# Side-chain swaps in a minibinder against the flagellar secretion chaperone FliS

The binder covered a largely helical surface of the flagellar secretion chaperone FliS, where nonpolar side chains lay among polar and charged ones, with loops alongside. Every structure and binding outcome described here came from computational prediction, not measurement.

Target sequence: MNAMRALSQYQKVDSHAQTSEATPHRLVQMLMQGSLDRMAQAKGALSRGQVAQKGEMLGKAVAIIGGLRQGLDPSKTANEKSVKDLDDLYAYMSGRLTEANIKNDPQLIDEVARLMITVKSGWDAIANHDSALPA

Starting binder sequence: SKLKLFMDLILIYVALSGLTEEEALKLVDDAVDKFVKKTGLDLTEEEIKEFKEELKKEVRKIFQ

The 64-residue binder had three helices. Helix 1 lay across target residues including Ser82, Leu86, Val119, Gly122 and Ile126, while helix 2 met the target around Ser121 and Ala125. Each variant was made from, and compared with, the current lead, meaning the best design so far.

1. Asp8Ala changed a helix 1 aspartate that hydrogen-bonded to target Ser82 and sat near the like charge of target Asp85. Predicted binding went down, and Asp8 stayed. The variant could not be placed reliably on FliS, so the hydrogen bond may have been worth more than any relief from charge repulsion.

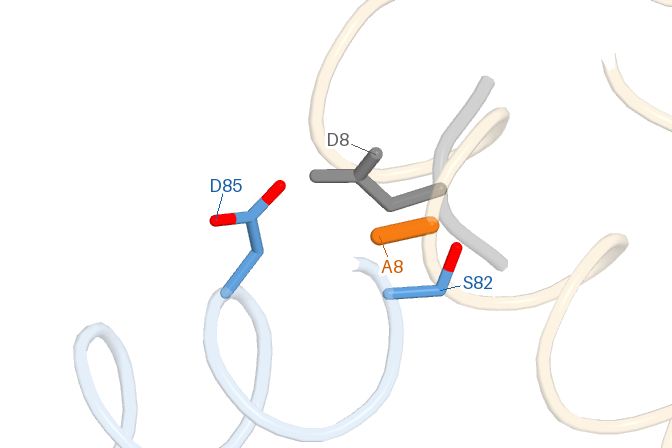
Asp8Ala, with the old side chain in gray, the new one in orange, and target Ser82 and Asp85 in blue. These views use one predicted model apiece and draw its polar contacts as dashes; only those that persist from model to model count as bonds in the text.

2. Lys2Gln replaced a lysine at the start of helix 1 that rested against target Thr118. Binding dropped, per the model, and the swap was set aside. No dependable complex emerged to explain why, though glutamine offers less reach and no positive charge.

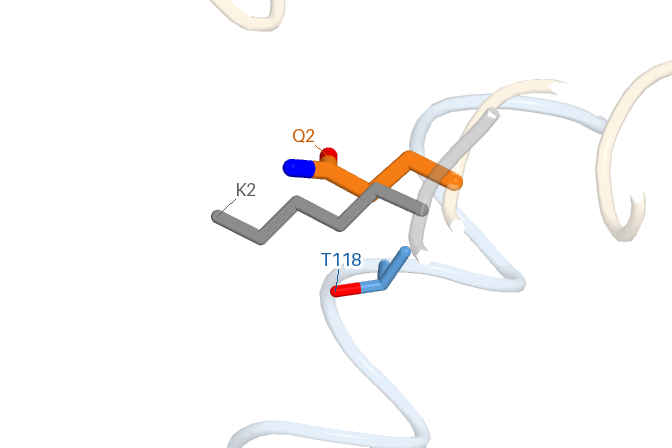
Lys2Gln beside target Thr118.

3. Leu9Tyr altered a helix 1 leucine nestled among target Leu86, Val119, Gly122 and Trp123. Predicted affinity stood below that of the current lead, which kept Leu9. The new arrangement was uncertain, but a rigid ring with a polar hydroxyl plausibly fitted this nonpolar site poorly.

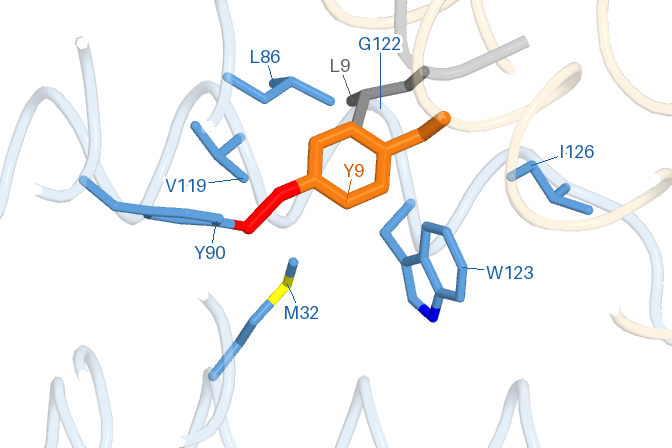
Leu9Tyr among target Leu86, Tyr90, Val119, Gly122 and Trp123.

4. Phe35Leu exchanged a helix 2 ring that lay over target Ser121, Gly122 and Ala125. The swap was predicted to leave a poorer binder and was dropped. Its contacts could not be assigned with confidence. Small target residues leave a fairly flat surface, which phenylalanine probably covered better.

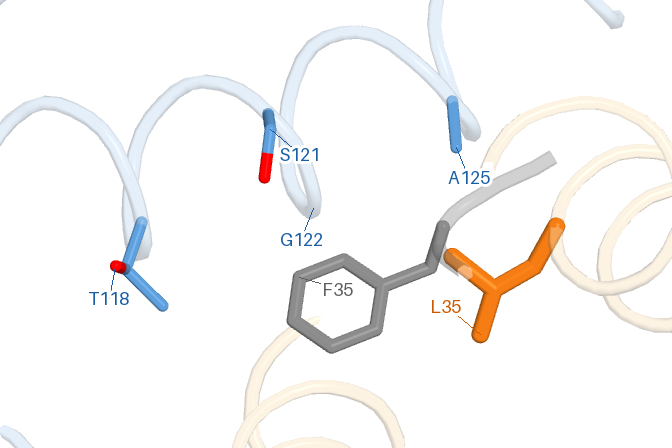
Phe35Leu opposite target Ser121, Gly122 and Ala125.

5. Leu9Ser returned to the helix 1 leucine touching target Leu86, Val119, Gly122 and Trp123. With serine, the binder was expected to grip worse, so leucine remained. The model found no convincing placement. Taken with the tyrosine result, this suggested that the site needed a nonpolar side chain of suitable size.

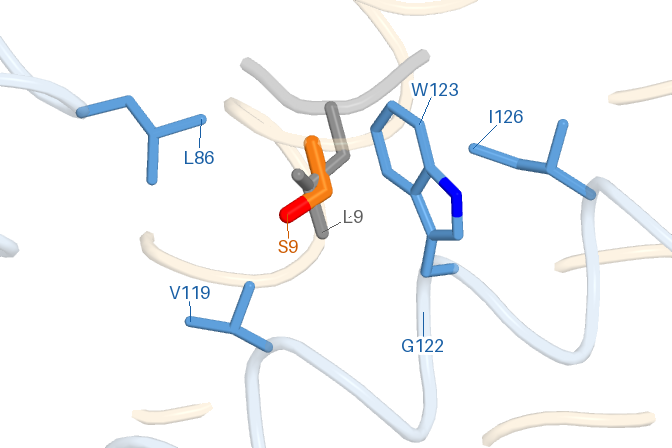
Leu9Ser with target Leu86, Val119, Gly122 and Trp123.

6. Thr39Leu changed a helix 2 threonine that only grazed target Ser121. According to the model, binding was essentially unaffected, and the swap was not carried forward. Leucine did settle against Ser121, but an added contact with a small polar residue at the rim apparently counted for little.

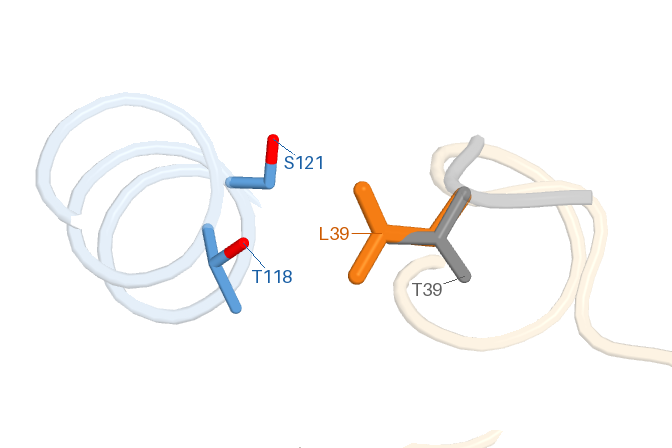
Thr39Leu near target Thr118 and Ser121.

7. Leu5Ile put an isomer in place of the helix 1 leucine contacting target Leu89, Thr118 and Val119. Predicted binding went up sharply, and this variant became the current lead. Isoleucine touched the same residues, while binder Phe6 lost contact with target Ala125 and binder Leu9 with target Leu86. These contacts did not explain the gain; branching closer to the backbone may have given a snugger fit.

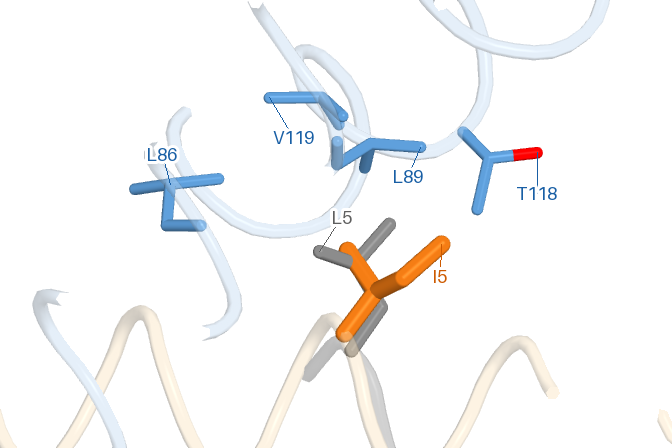
Leu5Ile among target Leu86, Leu89, Thr118 and Val119.

8. Ala31Leu enlarged a helix 2 alanine that just brushed target Ala125. Binding dropped steeply, per the model, and alanine was retained. There was no trustworthy bound structure, but the gap between helix 2 and the target may have been too narrow for leucine.

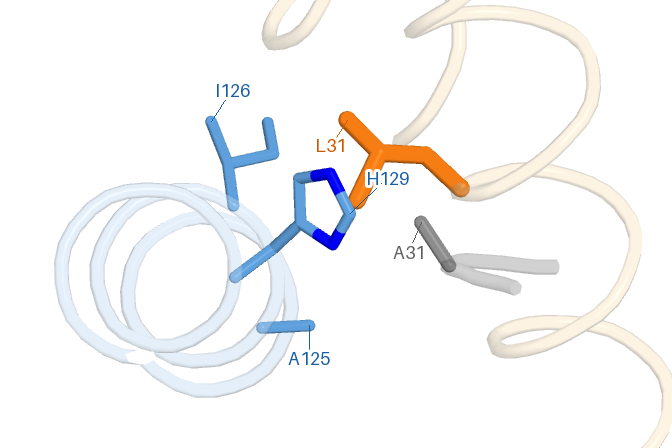
Ala31Leu facing target Ala125, Ile126 and His129.

9. Leu19Phe altered a binder loop residue that had no consistent contact with FliS. Computed affinity stood far below that of the current lead, so Leu19 stayed. The variant's placement was unreliable, and the contacts offered no explanation. The ring might have disturbed the binder's own loop.

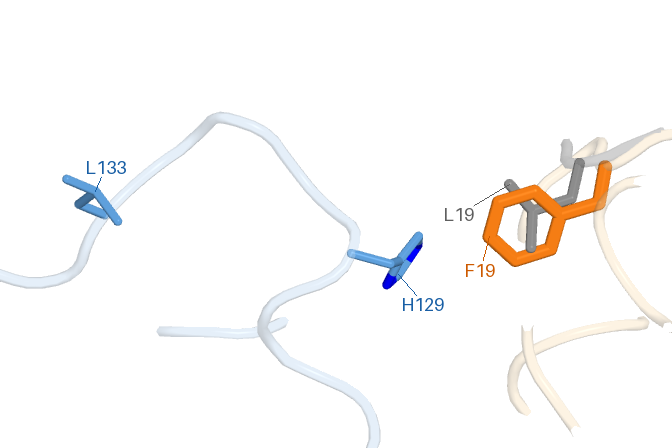
Leu19Phe with target His129 and Leu133.

10. Leu9Phe replaced the helix 1 leucine, which now lay against target Val119, Gly122 and Trp123. The swap was predicted to make a much poorer binder and was discarded. No well-defined complex resulted. Because phenylalanine lacks tyrosine's hydroxyl, the bulk or shape of a ring seemed sufficient to spoil the fit.

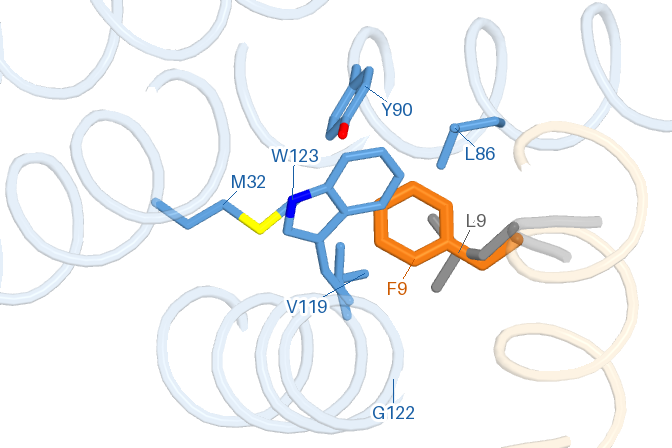
Leu9Phe among target Met32, Leu86, Val119, Gly122 and Trp123.

11. Ile5Lys introduced a charge where the helix 1 isoleucine met target Leu89, Thr118 and Val119. The modelled grip was far worse, and Ile5 was kept. The model could not settle on a binding arrangement. Burying a charge against mostly nonpolar residues is costly, which probably accounted for the loss.

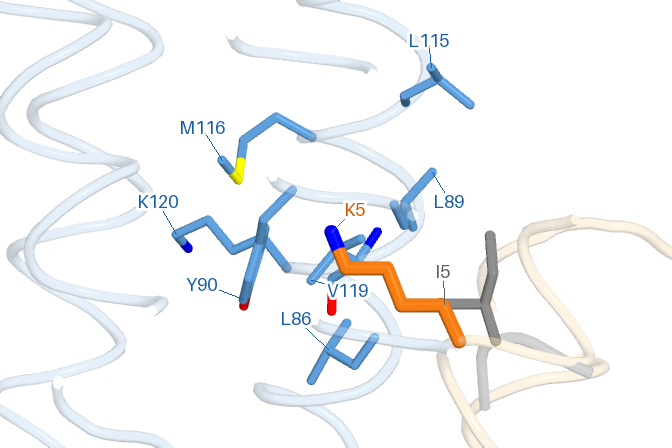
Ile5Lys laid onto the earlier design's pose, with target Leu86, Leu89, Leu115 and Val119.

12. Phe6Leu exchanged a helix 1 ring that rested on target Gly122. According to the structural model, binding increased greatly, and the variant became the current lead, carrying Ile5 and Leu6. Leucine still covered Gly122, and binder Ala31 now pressed against target Ala125. The smaller side chain may have let helix 2 sit closer.

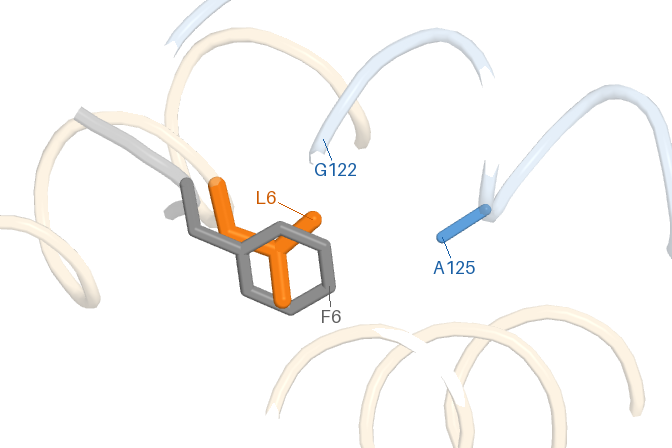
Phe6Leu beside target Gly122 and Ala125.

13. Ile10Trp changed the helix 1 isoleucine that leaned on target Ile126. Predicted binding went down heavily, and the swap was rejected. The new contacts remained uncertain, but tryptophan was probably too bulky for a place where aliphatic side chains already met.

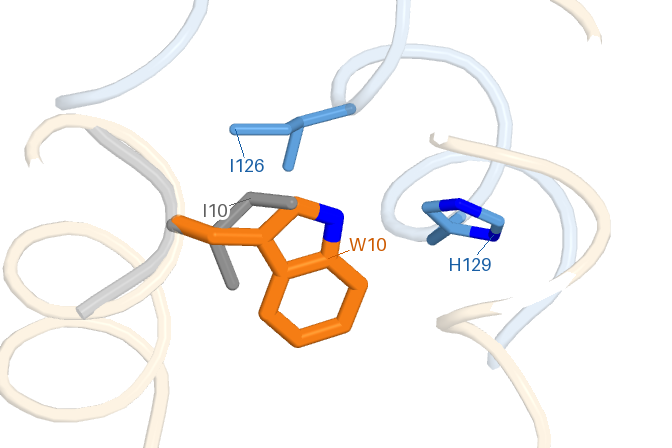
Ile10Trp near target Ile126 and His129.

14. Ile62Val shortened a helix 3 residue with no lasting target contact. Binding held about steady, per the model, and the current lead kept Ile62. Valine did not engage FliS consistently either, which likely explained the indifference.

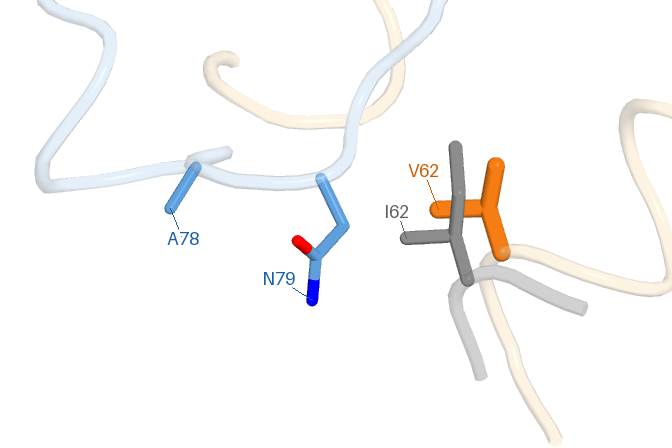
Ile62Val with target Ala78 and Asn79.

15. Leu11Gln placed an amide where a helix 1 leucine touched target Asn79. Predicted affinity stood roughly level with that of the current lead, so Leu11 remained. Glutamine hydrogen-bonded to target Ser82, while binder Leu16 lost contact with target Lys76. The gains and losses may have cancelled out.

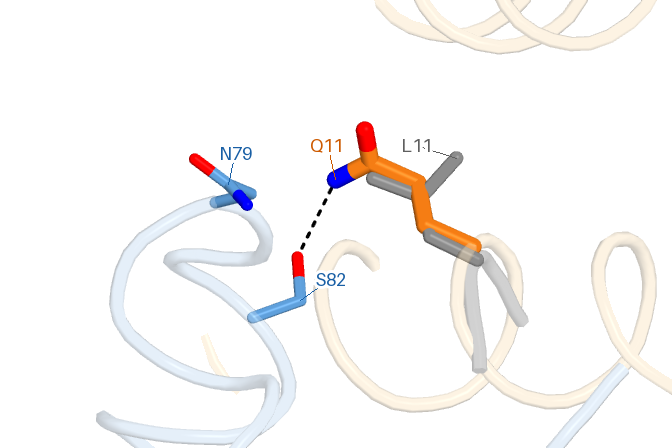
Leu11Gln beside target Asn79 and Ser82.

16. Leu16Asn placed an amide where a leucine late in helix 1 lay against target Lys76. The swap was predicted to make a better binder and joined Ile5 and Leu6 in the current lead. Asparagine hydrogen-bonded to target Ser75, and binder Ile62 gained contact with target Ala78. A short polar side chain plausibly suited this polar target loop better.

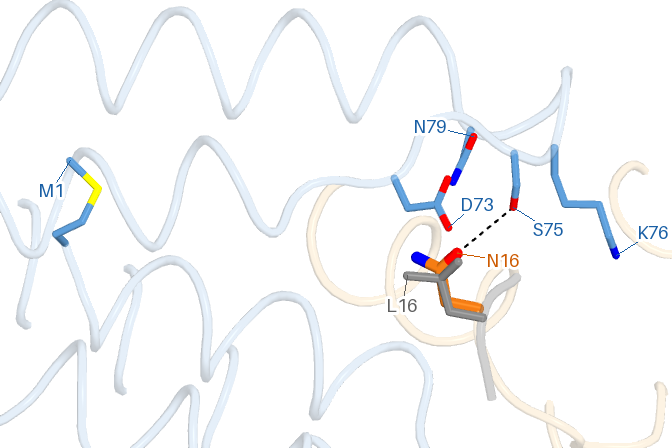
Leu16Asn near target Asp73, Ser75, Lys76 and Asn79.

17. Ala31Lys lengthened the helix 2 alanine now seated against target Ala125. According to the model, binding decreased greatly, and Ala31 stayed. Lysine hydrogen-bonded to the backbone of target Ala125 and Ile126 and lay against both, as well as target His129. Elsewhere, binder Ile5 and Asp8 gained packing with target Thr118 and Asp85, respectively, while binder Tyr13, Ala15 and Lys34 parted from target Trp123, Asn79 and Ala125. As with leucine here, extra bulk probably upset the wider fit, at a cost the new bonds could not repay.

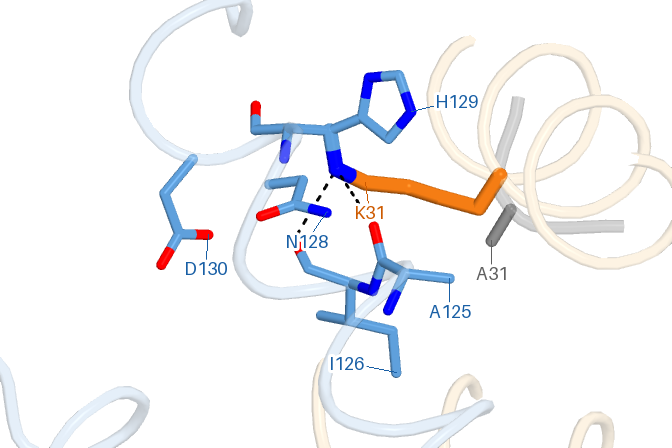
Ala31Lys facing target Ala125, Ile126 and His129.

The best design overall carried Leu5Ile/Phe6Leu/Leu16Asn. It was predicted to bind far better than the starting binder, and its interface was modelled with confidence.

Final binder sequence: SKLKILMDLILIYVANSGLTEEEALKLVDDAVDKFVKKTGLDLTEEEIKEFKEELKKEVRKIFQ

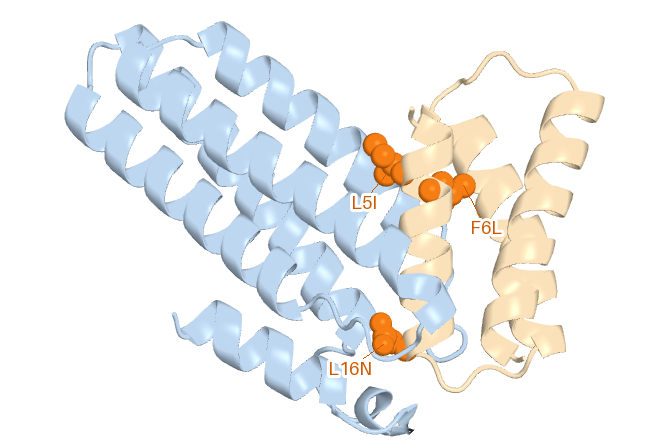
The whole final complex, with FliS in pale blue, the binder in pale orange, and the side chains that differ from the start as orange spheres.

For this face of FliS, the predictions favored medium-sized aliphatic side chains along binder helix 1: Ile5 against target Leu89 and Val119, Leu6 over target Gly122, Leu9 against target Val119, Gly122 and Trp123, and Ile10 against target Ile126. Binder Ile12 and Tyr13 extended the packing, though neither was varied. On helix 2, the predictions preferred a small Ala31 against target Ala125 and an aromatic Phe35 over target Ser121 and Gly122.

Around that core, they favored short polar side chains, with binder Asp8 hydrogen-bonding to target Ser82 and binder Asn16 to target Ser75, and they preferred to keep binder Lys2 beside target Thr118. Binder Lys4 and Lys38 formed salt bridges with target Asp85 and Asp124, respectively, but their value was untested. The choices they disfavored in the binder were aromatic rings at positions 6, 9, 10 and 19, lysine at 5, alanine at 8, serine at 9, leucine at 35 and long side chains at 31. Overall, the predictions appeared to reward a close match in size and shape more than added contacts.